# Reading a nanobody interface with a bacterial TIR domain

The target is a bacterial TIR domain-containing protein, and the sequence used here may cover just one domain. Its site consists mainly of two helical stretches and their adjoining loops, mixing hydrophobic and charged side chains.

Target sequence: MKVFISHAEADEELAKRIADTLQNAGLEVWDHRREILPGDNWADKVAQALRESNAMVVLLTPAALHSSWVRREIEYALGQKTYSKRLIPVLVGPPEEISEDDVPWILRYLNMIRLTKPEQKKNLKEITEALLAVAEA

Starting nanobody: QLQLVESGGGLVQAGGSMRLSCAASGSIIGYPMGWHRQAPGKQRELVAAIVRAFTIDDDSVKGRFTISRDNTKNTVYLQMNSLKVEDTAVYYCARGELFSTSDAFYWGQGTQVTVSS

Structure prediction before any mutation:
């Protein structure tokens, strides 16, 4: 199982911490810092990463909900059988900062996780557990 | 205006199978399609949804119901297996939009499914 983390540019630091947490748990994670070299076309490398991955973690922040890139990445995963049951939406922040009512309906019917305090490493464990559970299915 | 017409409902014994069909008067390509149900005295709830080949099913029907689509016929199907009395409801076909916060914008008239013990 290779994991793609979809996120808005503003959420890069959180995405790095999640990627490190998943990698430390033995999951393969696509990491643009290692996979995209000087001179590479970013859009082509992201498209390749989406084709090579078969699980997705989506960081749902206010920025992500308004990102055309995040939407296109979600659409890709929803169009691929290889991502079936391996799309994990993660609401970042408490309900007063981001409501479930702001989330696209189709994502609310998936195994959605709320990450209330993302700065605490222990709170990232739930994402790892969700991915390991669908990897064994 | 898009019309959705459900068919295939009726009476079935518990443990039995039934296939529902939903014919659309216009294109369903690229749209999420869903089956919802409403039991007496209950709120309407999503049972299954499909976007291209990606499918979602509600935990209450997990593994028993399969949603599929035939884009050449503008038709969506719900195969229901191992039916239980609690599956008794009016089943509605719906078309939504992928990134809407609402799960459906167009509804069929519904088809009754009754599961007897």
């Amino acid at each position: 199982m290779k994991v793609f983390i979809s996120h808005a540019e503003a959420d890069e630091e959180l995405a790095k911490r999640i990627a490190d947490t998943l990698q430390n748990a033995g999951l393969e994670v696509w990491d643009h810092r290692r996979e995209i070299l000087p001179g590479d076309n970013w859009a082509d490398k992201v498209a390749q990463a989406l084709r090579e991955s078969n699980a997705m973690v989506v960081l749902l922040t206010p920025a992500a909900l308004h990102s055309s890139w995040v939407r296109r990445e979600i659409e890709y995963a929803l169009g691929q059988k290889t991502y079936s049951k391996r799309l994990i939406p993660v609401l970042v922040g408490p309900p007063e900062e981001i409501s479930e009512d702001d989330v696209p309906w189709i994502l609310r019917y998936l195994n959605m996780i709320r990450l209330t305090k993302p700065e605490q490493k222990k709170n990232l464990k739930e994402i790892t557990e969700a991915l390991l559970a669908v990897a064994e299915a | 205006q898009l019309q959705l017409v459900e068919s295939g409902g009726g009476l079935v014994q518990a443990g039995g199978s039934m296939r529902l069909s939903c014919a659309a008067s216009g294109s369903i390509i690229g749209y999420p399609m869903g089956w919802h149900r409403q039991a007496p005295g209950k709120q309407r709830e999503l049972v299954a949804a499909i976007v291209r080949a990606f499918t979602i099913d509600d935990d209450s029907v997990k593994g028993r119901f399969t949603i599929s689509r035939d884009n050449t016929k503008n038709t969506v199907y719900l195969q229901m297996n191992s039916l239980k009395v609690e599956d008794t409801a009016v089943y509605y076909c719906a078309r939504g939009e992928l990134f809407s916060t609402s799960d459906a914008f167009y509804w069929g008239q519904g088809t009754q499914v009754t599961v007897s013990s």

Numbering runs sequentially along each chain and follows no antibody scheme. At the start, the binder's CDR2 loop lies against the target surface around L78, Y83 and L110, while CDR3 reaches from target R71 across to W105 and Y109.

All structures and binding changes here are computed, with a model judging predicted interfaces, and none is measured. Each mutant is compared with the parent sequence, meaning the best design so far, and its substitutions carry forward only if it ranks higher.

## 1. F54->Y/I56->T

What happens when two hydrophobic CDR2 residues give way to ones bearing hydroxyl groups?

Result: The mutant ranks lower. Binder Y54 keeps target L78 and L110 and reaches K85, but loses Y83 and L87. Binder T56 hydrogen-bonds to the backbone of target Y109 while giving up I106 and L110. New polar contacts, here and elsewhere, apparently fail to repay the lost hydrophobic packing.

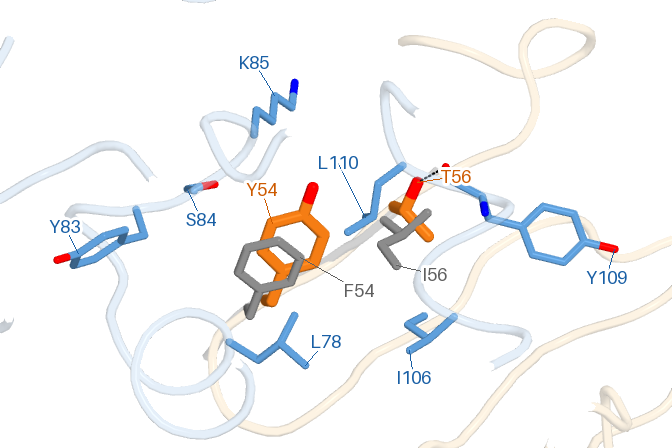
F54->Y/I56->T near target L78, Y83, Y109 and L110, with old side chains gray, new ones orange and target residues blue. The close-ups each come from a single predicted structure, whose polar contacts are dashed; the discussion ignores those that don't recur across predictions.

## 2. L98->Y/F99->Y

How does a pair of tyrosines fare in CDR3?

Result: The modelled interaction gets weaker. Binder Y98 meets the same target residues as leucine, but Y99 loses target E75, and binder F54 slips off target L87. Partly burying hydroxyls without hydrogen-bond partners may be costly, though neither tyrosine is tested alone.

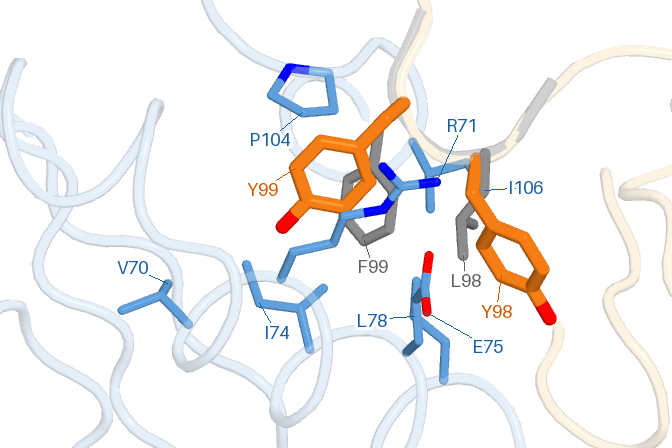
L98->Y/F99->Y beside target R71, I74, E75 and L78.

## 3. P32->L/T101->S

What follows from a larger residue in CDR1 and a smaller one in CDR3?

Result: This pair is predicted to diminish binding. Binder S101 preserves threonine's contacts, and L32 adds target I106 to its contact with W105. However, binder L98 loses target E75 and I106, suggesting that leucine at position 32 may crowd the neighboring loop.

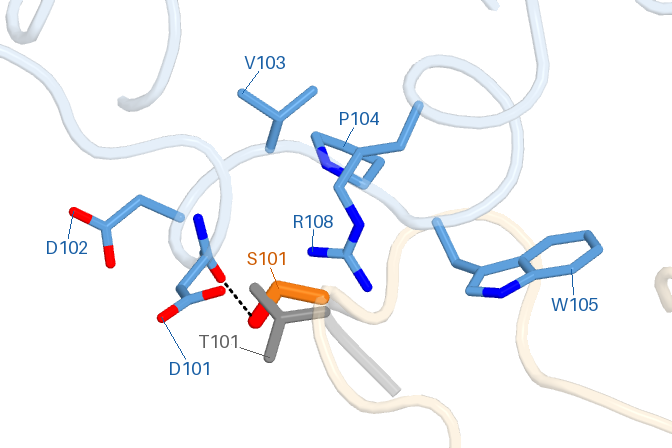
T101->S with target D102, W105 and R108.

## 4. F54->G/D103->I

Suppose CDR2 gives up a ring while CDR3 trades a charge for a hydrocarbon: which way does the ranking move?

Result: The mutant ranks lower, and the model cannot place it reliably. Glycine has no side chain to cover target L78, Y83 and L110, and isoleucine cannot reproduce the hydrogen bond from binder D103 to target Y109. Either loss could matter.

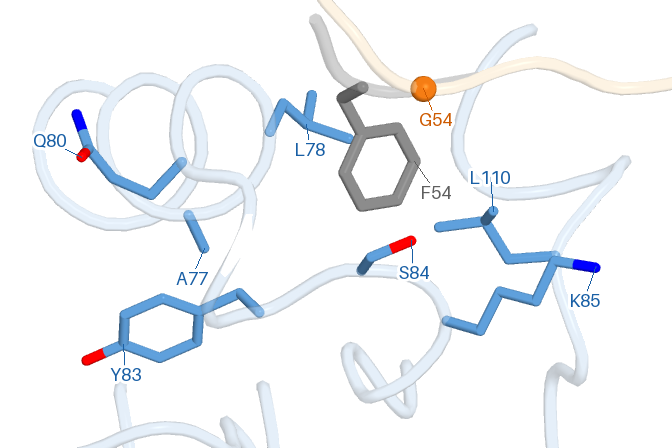
F54->G against target L78, Y83 and L110.

## 5. T55->M/S100->M

What does a methionine in each of CDR2 and CDR3 do?

Result: Predicted binding is essentially unchanged. Binder M100 retains the backbone-to-backbone hydrogen bond with target W105, and M55 uses its backbone to bond to target S84. Main-chain bonds can survive a change of side chain, which may explain the tolerance.

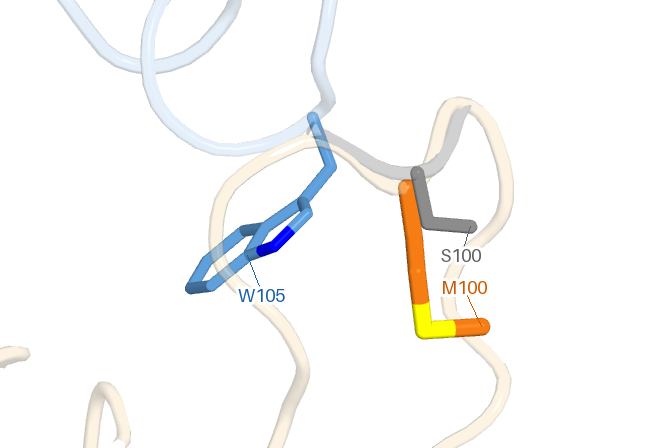
S100->M next to target W105.

## 6. F54->M/I56->W/E97->M/T101->Q

How does the site respond when the hydrophobic CDR2 pair is reshaped along with two CDR3 positions?

Result: The modelled interaction gets much weaker, with no dependable bound arrangement. In the parent sequence, binder I56 fits against target I106, Y109 and L110, where tryptophan may be too bulky. The other substitutions could also disturb packing or CDR3's backbone bonds, so the cause remains open.

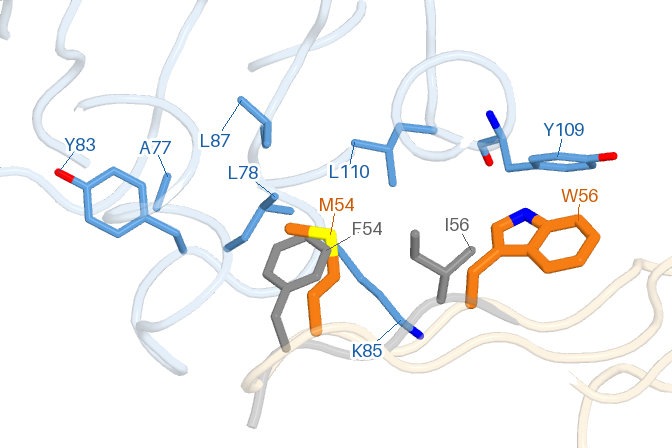
F54->M/I56->W among target L78, Y83, Y109 and L110.

## 7. F54->L/F105->D

What if one binder phenylalanine becomes leucine in CDR2 and another becomes aspartate in CDR3?

Result: The mutant ranks about level with the parent sequence. Binder L54 only grazes target L78 and L110, but neighboring binder A53 gains a backbone hydrogen bond with target L78, perhaps compensating. Binder position 105 has no persistent target contact before or after.

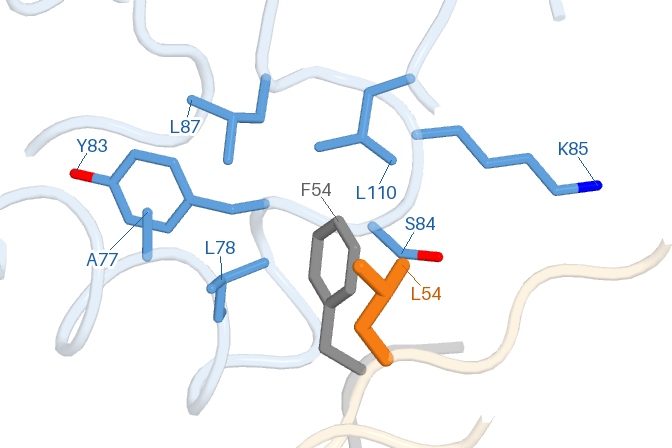
F54->L facing target L78, Y83, L87 and L110.

## 8. F54->V/T101->I

Where do valine in CDR2 and isoleucine in CDR3 leave the design?

Result: Expected affinity stays about the same. Binder V54 retains only target L78 from the ring's broad footprint, while binder I101 still touches target D102 and bonds through its backbone to R108. A smaller hydrophobic residue thus seems acceptable at binder position 54.

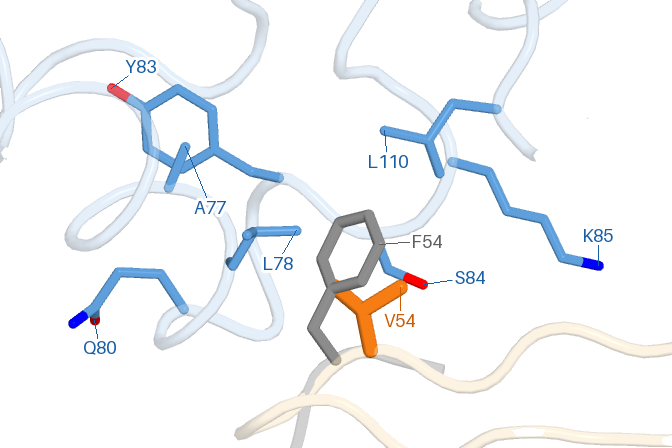
F54->V near target L78, Y83 and L110.

## 9. V51->E/F54->V/T101->R/D103->Y

What happens when that same valine comes with a redistribution of charge across CDR2 and CDR3?

Result: The combination is expected to reduce affinity sharply, and its position on the target is uncertain. Since mutant 8 tolerates V54, suspicion falls on its companions. Binder E51 puts a charge where valine brushes hydrophobic target L78 and I106, and Y103 replaces a compact polar group with a large ring.

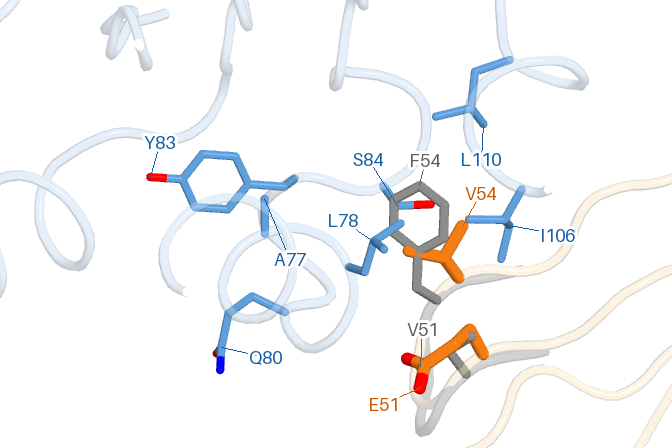
V51->E/F54->V with target L78, Y83, I106 and L110.

## 10. I29->S/F54->L/E97->P/D103->G

How do substitutions in all three loops fare when they bring proline and glycine into CDR3?

Result: This mutant ranks far lower and yields no trustworthy complex. Binder E97 normally bonds through its backbone to target W105. Proline restricts the backbone and glycine loosens it, so CDR3 may lose its shape, as well as its bond to target Y109.

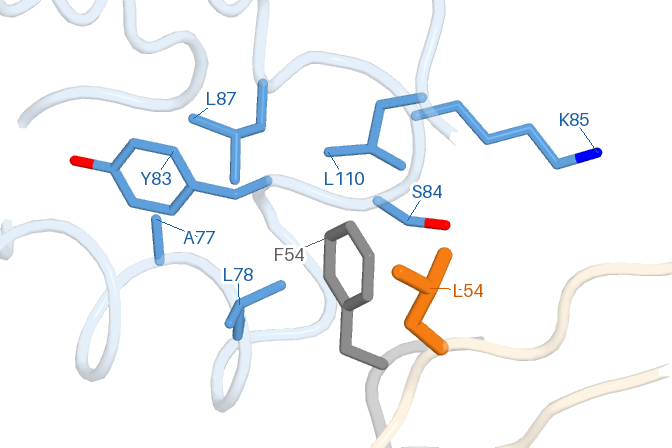
F54->L beside target A77, L78, Y83 and L110.

## 11. P32->G/F99->W

What comes of glycine in CDR1 together with a larger ring in CDR3?

Result: The pair is predicted to boost binding, and this mutant becomes the parent sequence. Binder W99 rests on target R71, I74 and P104 but loses E75, while G32 only skims target W105. Elsewhere, binder V51, T55 and F105 gain contacts with target L78, S84 and W105, respectively. Removing proline may let the loops settle differently, but its effect cannot be separated from tryptophan's.

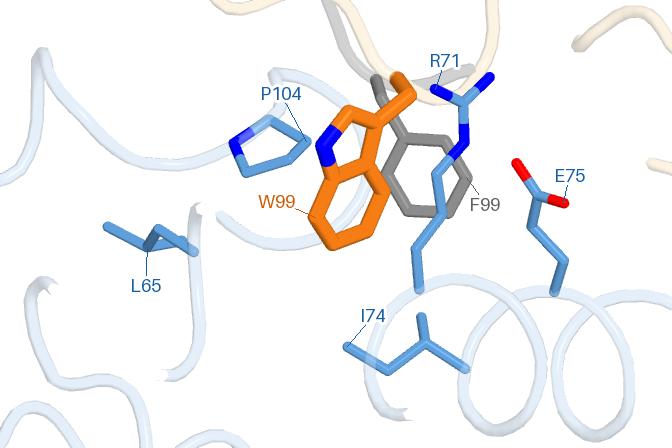
F99->W among target R71, I74, E75 and P104.

## 12. D103->N/F105->M

Does it matter if CDR3 exchanges an acid for its amide and a ring for methionine?

Result: The modelled interaction holds roughly steady. The salt bridge that binder D103 now makes with target R108 becomes a hydrogen bond from N103, and binder M105 takes over the packing against target W105. A small neutral polar residue appears sufficient opposite that arginine.

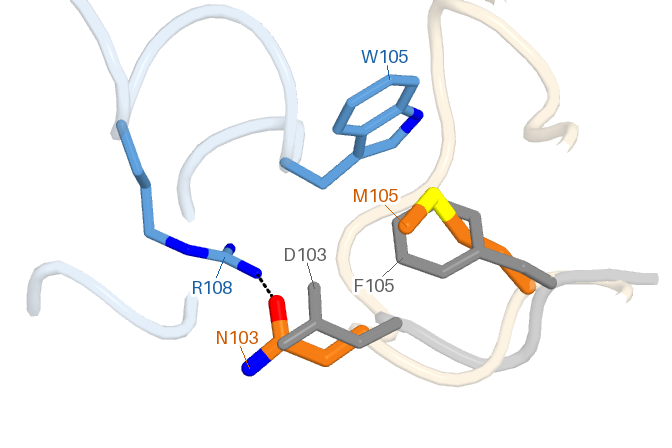
D103->N/F105->M alongside target W105 and R108.

## 13. F54->L/E97->D/W99->L/S100->D

What if leucines replace a ring in each of CDR2 and CDR3, and CDR3 takes two aspartates?

Result: Predicted binding diminishes greatly, and no bound orientation is convincing. Binder L99 may cover target R71, I74 and P104 less well than an aromatic ring. The aspartates might also unsettle the backbone that bonds to target W105.

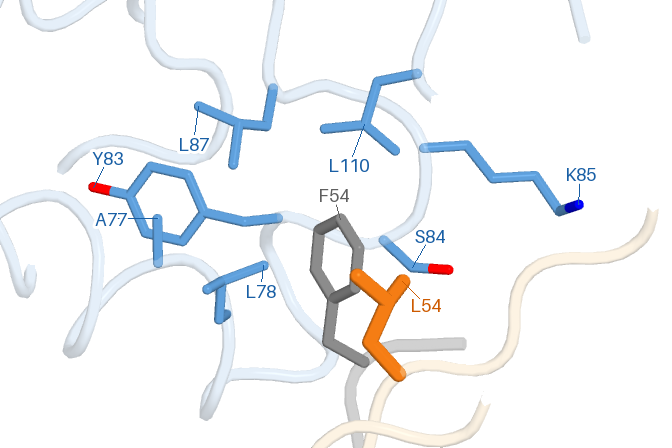
F54->L set against target L78, Y83, S84 and L110.

## 14. T55->R/S102->G

How do arginine in CDR2 and glycine in CDR3 affect the interface?

Result: They are expected to reduce affinity. Binder R55 loses threonine's backbone hydrogen bond to target S84 and finds no lasting partner. Binder G102, like serine, merely brushes target W105. The lost bond or a floppier CDR3 could be responsible.

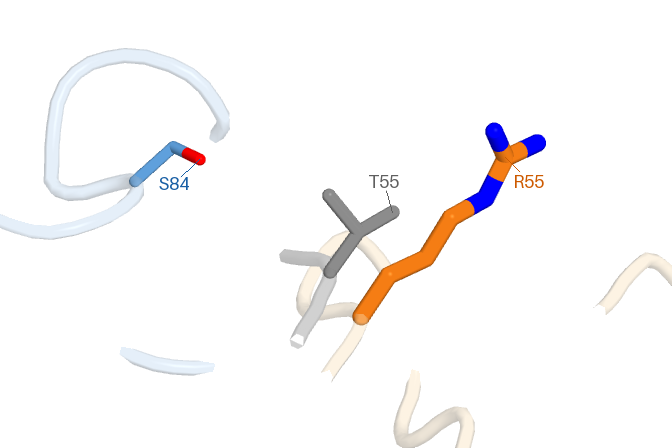
T55->R next to target S84.

## 15. G96->T/T101->F

What does added bulk at these two CDR3 positions do?

Result: The mutant ranks lower. Binder T96 presses more closely on target W105. Binder F101 reaches target L65 and P104 but loses V103 and its backbone bond to R108, and the bond from binder T55 to target S84 also disappears. The extra packing seems to come at the expense of backbone alignment.

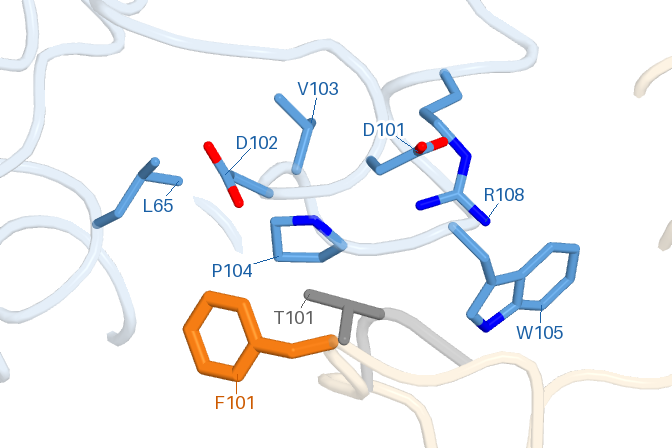
T101->F amid target L65, D102, P104 and R108.

## 16. L98->W/S100->Q

And what does added bulk do on either side of binder W99?

Result: The modelled interaction gets stronger, so both substitutions enter the parent sequence. Where leucine makes only glancing contacts, binder W98 lies along target R71, I74, E75 and L78, hydrogen-bonds to E75 and bonds through its backbone to W105. Binder Q100 keeps serine's backbone bond, while W99 loses target I74. The contacts point toward W98 as the contributor, although no mutant isolates it.

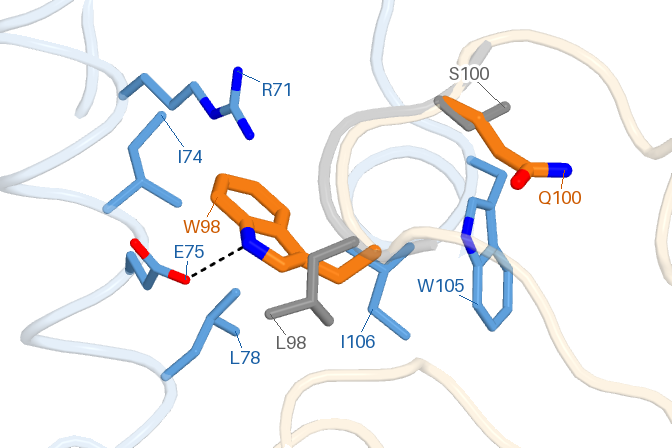
L98->W/S100->Q with target R71, I74, E75, L78 and W105.

## 17. R52->L/W98->I/W99->F/F105->D

What happens when CDR2 loses a positive charge, both CDR3 tryptophans shrink and binder position 105 becomes acidic?

Result: The set is expected to enhance affinity and is carried forward. Binder L52 keeps target L78 and G79 but loses E75, I98 makes only light contacts, and D105 has no persistent partner. In exchange, binder F99 spans target R71, I74, E75 and P104, where W99 retains only R71. Binder D103 also gains a salt bridge to target R108 and a hydrogen bond to Y109. A smaller neighbor may let F99 seat more fully, but the credit belongs to the combination.

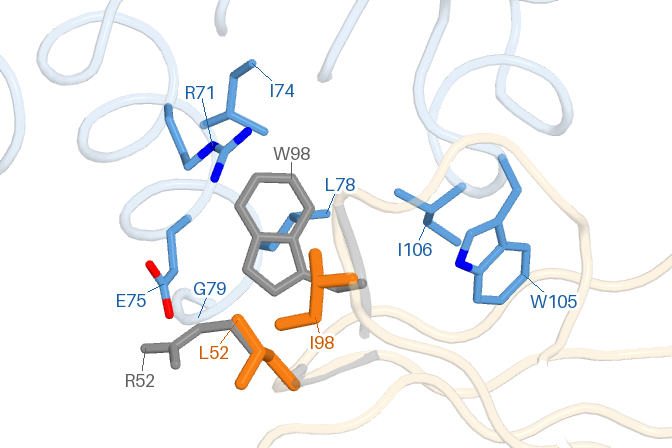
R52->L/W98->I near target E75, L78, G79 and W105.

## What this target wants from a binder

Mutant 17 is the best design overall and ranks far higher than the start. It carries P32->G/R52->L/L98->I/S100->Q/F105->D, with position 99 back at phenylalanine. Its interface is confidently predicted, though real binding is untested.

Final nanobody: QLQLVESGGGLVQAGGSMRLSCAASGSIIGYGMGWHRQAPGKQRELVAAIVLAFTIDDDSVKGRFTISRDNTKNTVYLQMNSLKVEDTAVYYCARGEIFQTSDADYWGQGTQVTVSS

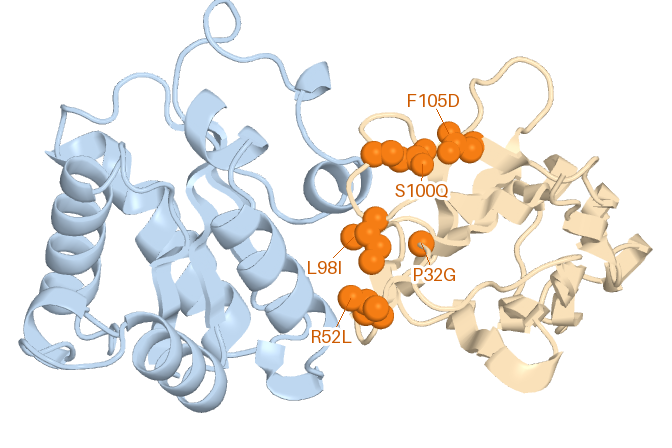
The final complex, with the target pale blue, the binder pale orange and side chains that differ from the start as orange spheres.

The predictions favor a hydrophobic CDR2. Binder V51, L52, F54 and I56 together cover target L78, Y83, W105, I106, Y109 and L110. Phenylalanine has the broadest footprint at binder position 54, although leucine and valine are tolerated in some combinations.

In CDR3, they favor phenylalanine or tryptophan at position 99 against the target helix bearing R71 and I74, with a hydrophobic neighbor of compatible size at 98. They also favor preserving the backbone hydrogen bonds from binder positions 97 and 100 to target W105, and from binder 101 to target R108. A compact polar residue, aspartate or asparagine, suits binder position 103. In CDR1, glycine at 32 accompanies the highest-ranked designs.

The predictions disfavor mutants that put polar groups into the hydrophobic CDR2 contacts, strip the side chain from binder 54, place a large residue at 101, or remove the small polar group at 103. Because every mutant combines substitutions, these preferences are inferences about residues working together.